# Mutating a minibinder against a toxin from Gammaproteobacteria

Target toxin: MKYTFMELSLFEQHREAYFDDEQFRAFQSFLAANPYAGNSIAGTGGLRKIRWADPGRGKGKRGGTRTIYFVHDTIAQIWLFAVYDKDMAEDLTADQKRQLKRRLDYEKAQFVR

Starting minibinder: MSALRRLSRVERAGESLRVYAYDPETGRYRYVVEISDPSAQFELLMKLAGGVPMTEEELRRLARRRR

Here is the predicted structure of the unmutated complex.
Amino acid sequence: MKYTFMELSLFEQHREAYFDDEQFRAFQSFLAANPYAGNSIAGTGGLRKIRWADPGRGKGKRGGTRTIYFVHDTIAQIWLFAVYDKDMAEDLTADQKRQLKRRLDYEKAQFVR
Amino acid sequence: MSALRRLSRVERAGESLRVYAYDPETGRYRYVVEISDPSAQFELLMKLAGGVPMTEEELRRLARRRR
């Protein structure tokens, strides 16, 4: 299946801190070929978190990144929510999961037909 | 109206995140805070990803977390 990408505003504003253009294309190509490679985040209604190997560019010195995304199979889209450093990562709290789920539900409702 | 998901920018500055807010009077973004604590950075990013508004006071509280 061929996926297109939608970047939510936070991801769009922030991704250049973590990917140069070549790294981002490689990430998108990988994720389009392996949409379910990321781990499901329980309690979010289908968001996934994927670790991406740091090629040593655009991300800082500490290594890889984490990306939160959603696979919308019905419309063949992958929605990119956020990207952040490995060193920032914590377990999402129940409150954070609920907030992300509300955002995901809202965005999905914009595409219901 | 203090909703940050539409009127703020986040920029990486080394190991810090700089947060800017849109000023409707000038039509420009203005600097608000720099957040250096990784836990505070994560809290900020998850709120923004969830579309949850943050006030400037909440942002300053996050910026004070260094210890």

All structures and binding effects described here are computed predictions, and none has been measured.

## Val10→Met

With Val10→Met in the binder's first strand, the modelled interface deteriorates. Valine only grazes the target's Gln13 and His14, whereas methionine reaches target Leu10 and gains a backbone hydrogen bond with Gln13. Elsewhere, binder Phe42 picks up target Gln96, but binder Met46 loses target Tyr84. That loss may matter, as may giving up a β-branched side chain, a shape that suits strands. Valine stays.

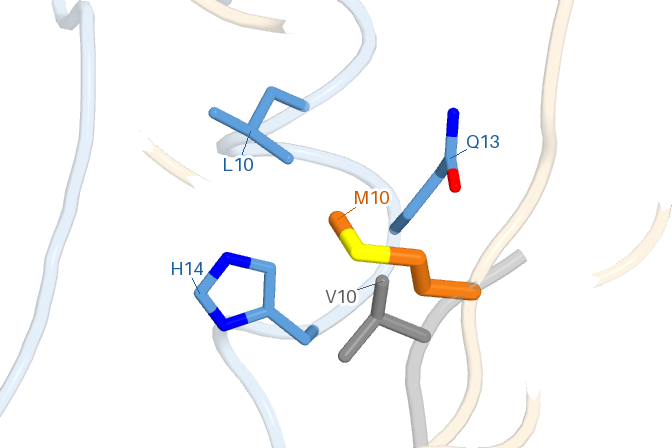
Val10→Met beside target Leu10, Gln13 and His14, with the old side chain in gray, the new one in orange and target residues in blue. Dashes in these pictures mark polar contacts in a single prediction; a bond that most other predictions lack is treated as absent in the text.

## Pro38→Gln + Leu45→Phe

The modelled interface deteriorates when Pro38→Gln + Leu45→Phe alters the binder's helix. Position 38 merely brushes target Asp87 and Met88 with either side chain. Leu45 lies against target Leu10 and Met88, and phenylalanine extends that reach to His14 and Tyr84, while binder Val10 gains a backbone hydrogen bond with His14.

The added contacts do not explain the result. The rigid ring may fit awkwardly, or the proline may have helped start the helix. Neither mutation is kept.

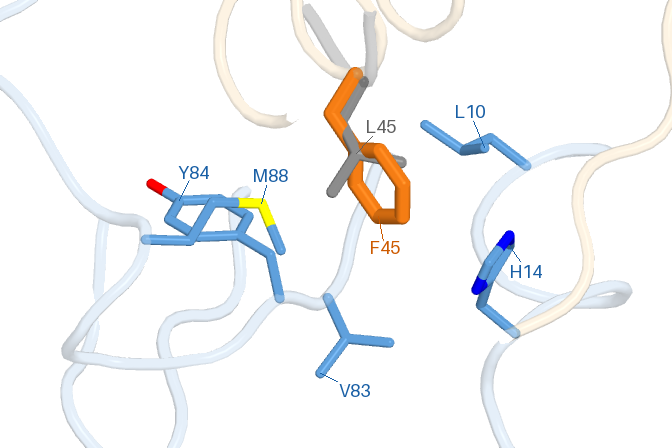
Leu45→Phe among target Leu10, His14, Val83, Tyr84 and Met88.

## Glu15→Asp

Glu15→Asp leaves the modelled interface essentially unchanged. This binder loop position makes no lasting contact with the target in either form. Shortening the side chain while keeping its negative charge plausibly has little to disturb, and glutamate is retained.

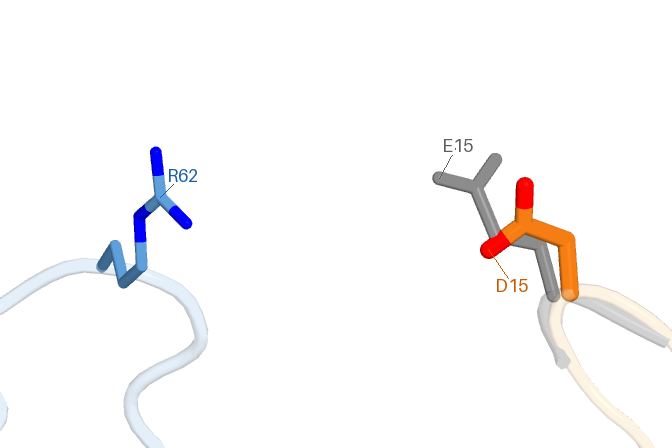
Glu15→Asp shown with target Arg62.

## Val10→Ile + Arg12→Lys + Gly50→Ala

Under Val10→Ile + Arg12→Lys + Gly50→Ala, the modelled interface improves. In the binder's strand, Ile10 settles against target Leu10 and His14 and gains a backbone hydrogen bond with Gln13, remaining β-branched as it does so. Lys12 takes over arginine's roles, lying along target Ala17 and Tyr18 and forming a salt bridge with Asp85.

In the binder's helix, Gly50 hardly meets the target, but alanine's methyl group rests on target Gln99 and Leu100. Alanine also favors a helix more than glycine does. Binder Leu45 additionally reaches target Tyr84. Small gains in nonpolar contact are a plausible explanation, though no single mutation can take the credit. This variant becomes the best design so far.

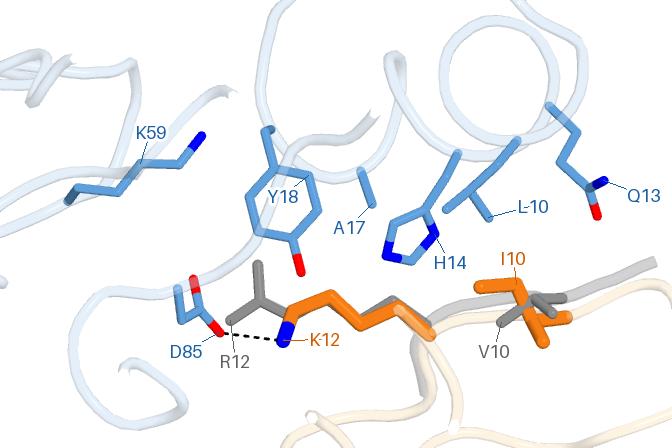
Arg12→Lys and Val10→Ile with target Leu10, Gln13, His14, Ala17, Tyr18, Lys59 and Asp85.

## Ile10→Phe + Ala49→Glu + Ala50→Ser

Ile10→Phe + Ala49→Glu + Ala50→Ser makes the modelled interface deteriorate severely. The binder can no longer be placed reliably, so the new contacts are unknown. Previously, Ile10 lay against target Leu10 and His14, Ala49's backbone hydrogen-bonded to target Arg103, and Ala50 touched target Gln99 and Leu100. A bulky ring, a charge near nonpolar surface or a polar hydroxyl could each be responsible. All three are discarded.

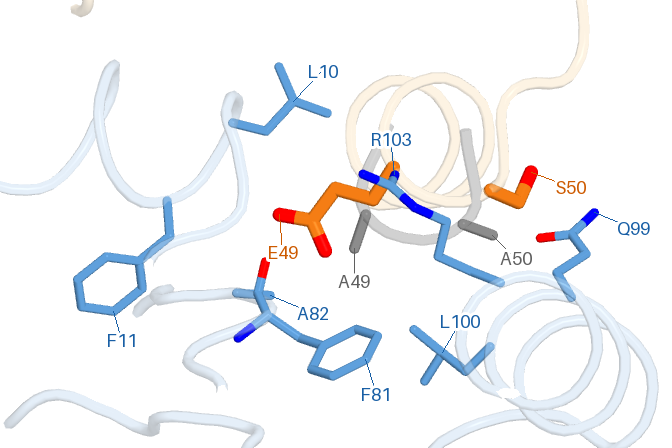
Ala49→Glu and Ala50→Ser with target Leu10, Phe11, Phe81, Ala82, Gln99, Leu100 and Arg103.

## Glu15→Asp, revisited

Applied to the best design so far, Glu15→Asp again leaves the modelled interface about where it was. Neither acidic side chain engages the target consistently from this binder loop, which suggests that their difference in length matters little. Glu15 remains.

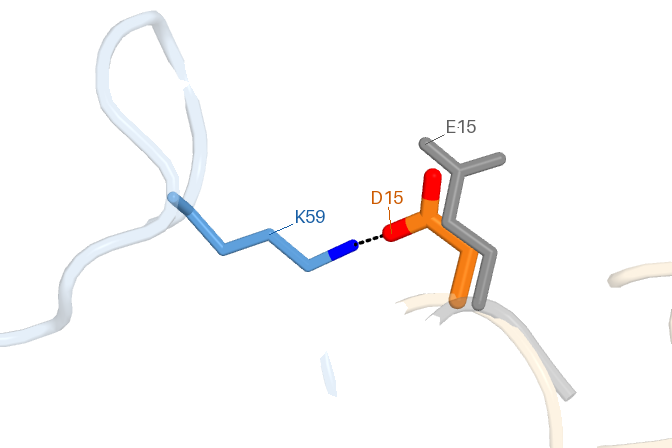
Glu15→Asp shown with target Lys59.

## Lys12→Gln + Pro38→Leu + Gln41→Asp

The modelled interface deteriorates sharply with Lys12→Gln + Pro38→Leu + Gln41→Asp. Neutral Gln12 gives up lysine's salt bridge with target Asp85 and its contacts with Ala17 and Tyr18, only skimming Gln13 and His14. In the binder's helix, position 38 remains marginal, and the shorter Asp41 nearly loses the contact that glutamine made with target Met88.

Binder Ile10 and Leu17 gain contacts with target Gln13 and His14, respectively, without rescuing the variant. The missing salt bridge is a likely contributor, but it is not tested alone. The variant is dropped.

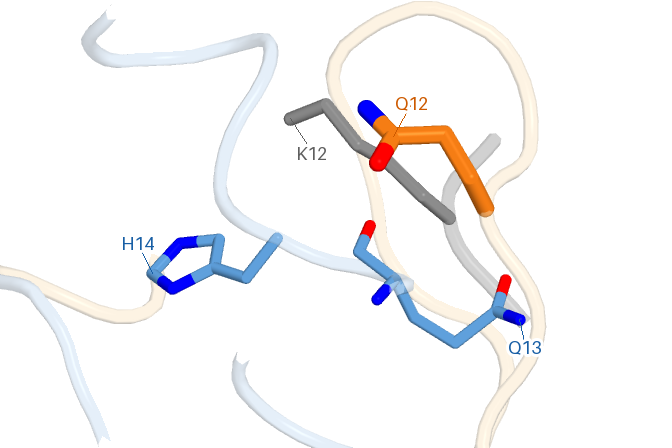
Lys12→Gln near target Gln13 and His14, with the old binder superimposed on the new pose.

## Leu4→Glu + Asp37→Asn

Leu4→Glu + Asp37→Asn improves the modelled interface. Both positions lie in binder loops, and neither holds a persistent contact with the target before or after. The one gain is elsewhere, where binder Leu17 meets target Met88.

The contacts offer little explanation. Removing an exposed leucine or redistributing surface charge might help indirectly, but the two effects cannot be separated. Both mutations enter the best design so far.

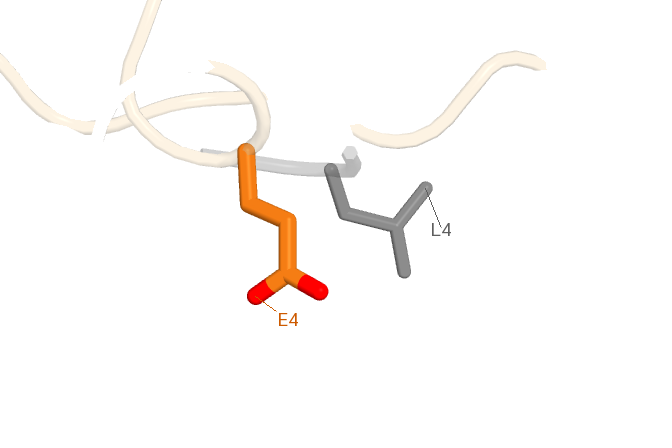
Leu4→Glu, with no target residue near enough to be drawn.

## Ala50→Met

After Ala50→Met, the modelled interface deteriorates markedly. Methionine keeps alanine's contacts with target Gln99 and Leu100 and adds Gln96. However, binder Val52 loses target Gln99, and binder Leu17 loses target Met88. The binder's helix probably sits so close to this target helix that a long side chain pushes other contacts apart. Ala50 is kept.

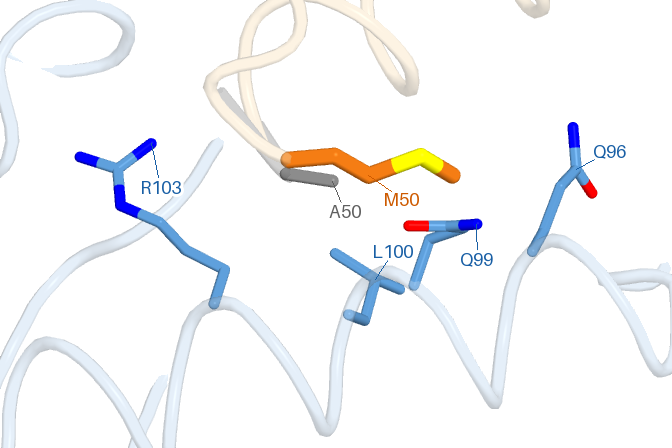
Ala50→Met beside target Gln96, Gln99, Leu100 and Arg103.

## Arg9→Gln

Arg9→Gln, in the binder's first strand, causes the modelled interface to deteriorate. Arginine both lies against target Gln13 and hydrogen-bonds to it, while glutamine makes only a glancing contact. A backbone hydrogen bond between binder Ile10 and Gln13 does not make up the difference. Glutamine can donate hydrogen bonds too, so arginine's reach or charge seems to be what counts. Arg9 stays.

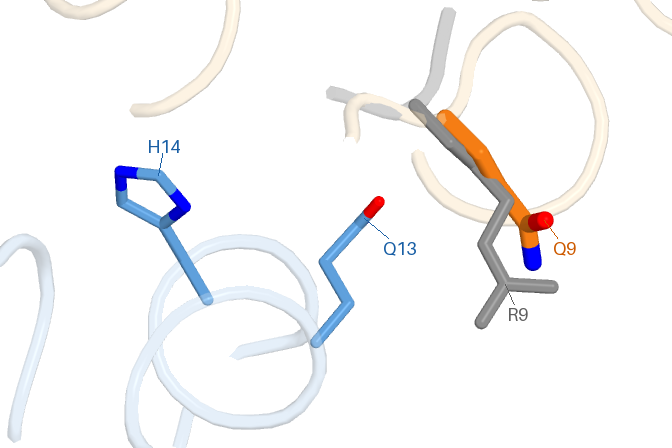
Arg9→Gln next to target Gln13 and His14.

## Ala49→Phe

The modelled interface deteriorates substantially on introducing Ala49→Phe into the binder's helix. The backbone hydrogen bond with target Arg103 survives, and the ring reaches target Leu10, Ala82 and Val83. Binder Leu45 also touches target Met88.

Nonpolar neighbors might seem to invite an aromatic ring, but touching them does not guarantee a comfortable fit. Crowding is a reasonable inference, although the contacts do not show it directly. Alanine remains.

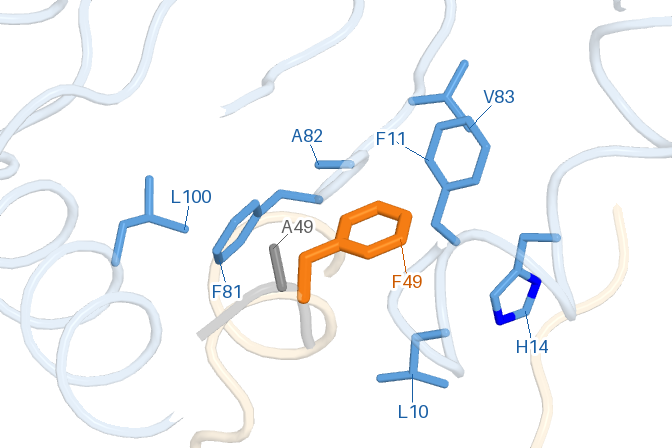
Ala49→Phe among target Leu10, Phe11, His14, Phe81, Ala82, Val83 and Leu100.

## Met46→Ala

With Met46→Ala, the modelled interface deteriorates steeply. From the binder's helix, methionine reaches target Ile68, Leu92 and Gln96, whereas alanine retains only Gln96. Contact between binder Leu45 and target Met88 is not enough to compensate. Truncation probably leaves a hydrophobic gap beside Ile68 and Leu92 that the long, flexible side chain had filled. Met46 is retained.

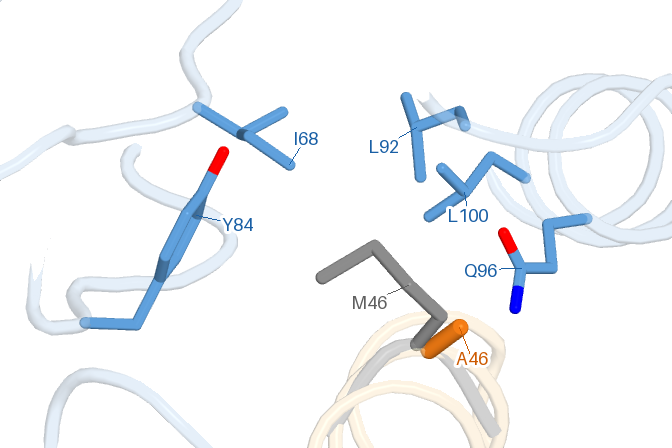
Met46→Ala with target Ile68, Tyr84, Leu92, Gln96 and Leu100.

## Ala49→Leu

Ala49→Leu produces a large deterioration of the modelled interface. Leucine preserves the backbone hydrogen bond with target Arg103 and touches target Leu10, Ile68, Phe81, Ala82 and Leu100. Meanwhile, the binder's neighboring Ala50 loses Leu100.

An aliphatic and an aromatic replacement have now each fared poorly alone, which points to size as the problem. A small residue here probably lets the helix seat closely. The mutation is not kept.

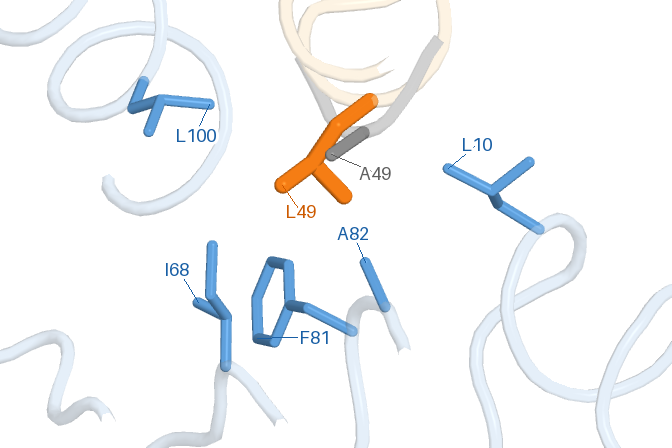
Ala49→Leu among target Leu10, Ile68, Phe81, Ala82 and Leu100.

## Glu43→Thr + Ala50→Phe

Given Glu43→Thr + Ala50→Phe in the binder's helix, the modelled interface deteriorates strongly. Thr43 hydrogen-bonds to target Gln96, which glutamate scarcely reached, and Phe50 adds target Leu10 and Arg103 to alanine's contacts.

The whole binder shifts, however. Its Pro38 meets target Asp87, and its Ser39 gains backbone hydrogen bonds with target Met88 and Gln96. Binder Ile10 loses target His14, and binder Lys12 loses both target Tyr18 and the Asp85 salt bridge. Bulk at position 50 is a plausible cause, given the result with methionine, though Thr43 may contribute. Neither is carried forward.

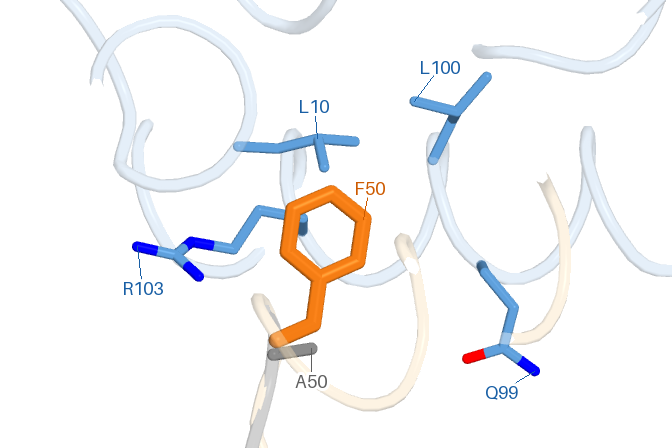
Ala50→Phe with target Leu10, Gln99, Leu100 and Arg103, the old binder superimposed on the new pose.

## Ser8→Ala

The modelled interface improves with Ser8→Ala. This binder loop position has no sustained target contact as either residue, and the only other change is that binder Phe42 loses target Ala89. The contacts therefore do not account for the gain, which might reflect the loop's preferred shape. This variant is now the best design so far.

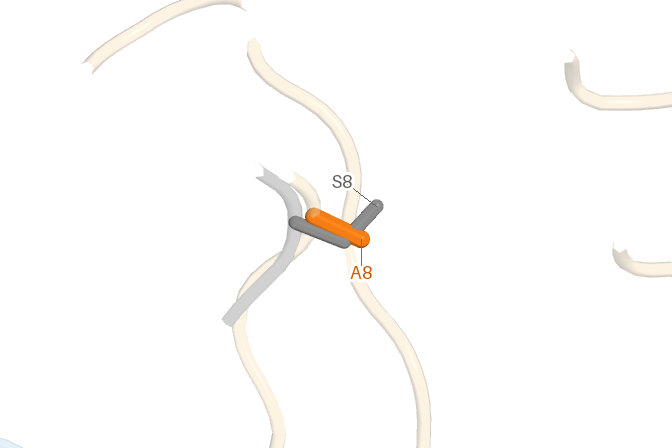
Ser8→Ala, with no target residue within drawing range.

## Lys12→Ser + Phe42→Leu

Lys12→Ser + Phe42→Leu makes the modelled interface deteriorate greatly. The binder moves to a different pose. Its Ser12 lacks lysine's contacts with target Ala17, Tyr18 and Asp85 and only brushes Asp95 and Gln99. In the helix, Leu42 meets target Arg103 in place of the Tyr84, Glu90 and Leu92 that phenylalanine covered.

Binder Ser39 also loses its hydrogen bond to target Glu90, and binder Leu45 leaves target Tyr84. Weakening two separate anchors probably allows the shift, but their shares are unknown. Both mutations are rejected.

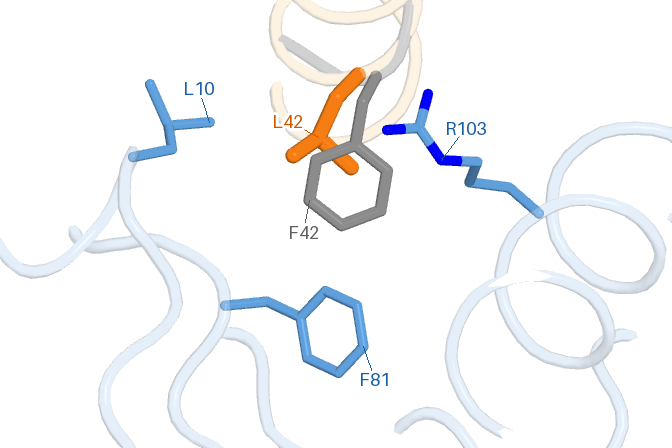
Phe42→Leu with target Leu10, Phe81 and Arg103, the old binder superimposed on the new pose.

## The final design

The best design overall carries Leu4→Glu + Ser8→Ala + Val10→Ile + Arg12→Lys + Asp37→Asn + Gly50→Ala. Its modelled interface is greatly improved over the start and is predicted with confidence. In this last structure, binder Glu4 also hydrogen-bonds to target Gln13.

Final minibinder: MSAERRLARIEKAGESLRVYAYDPETGRYRYVVEISNPSAQFELLMKLAAGVPMTEEELRRLARRRR

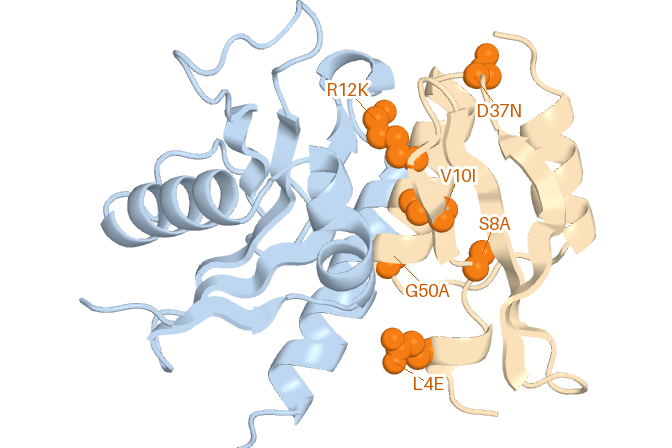
The whole final complex, with the target in pale blue, the binder in pale orange and side chains that differ from the start as orange spheres.

## What this target wants from a binder

Along the binder's helix, the predictions favor large nonpolar side chains in specific places: Met46 reaching target Ile68 and Leu92, Phe42 covering target Tyr84 and Leu92, and Leu45 and Leu48 against target Leu10. Of these, only Met46 is tested alone. Positions 49 and 50, facing target Gln99, Leu100 and Arg103, do best as alanine. At the edges, binder Ser39 hydrogen-bonds to target Glu90, Gln41 rests on target Met88 and Val52 on target Gln99.

Along the binder's strand, the predictions favor arginine at position 9 for target Gln13, and a β-branched residue such as isoleucine at 10 for target Leu10 and His14. Position 12 appears to suit a long, positive side chain that lies along target Ala17 and Tyr18 and pairs with Asp85.

They argue against enlarging Ala49 or Ala50, truncating Met46 and replacing Arg9 with glutamine. Removing the charge at position 12 also looks unfavorable, though it is only seen alongside other mutations. Extra contacts alone are a poor guide here, while loop mutations with no direct contact can still improve the modelled interface.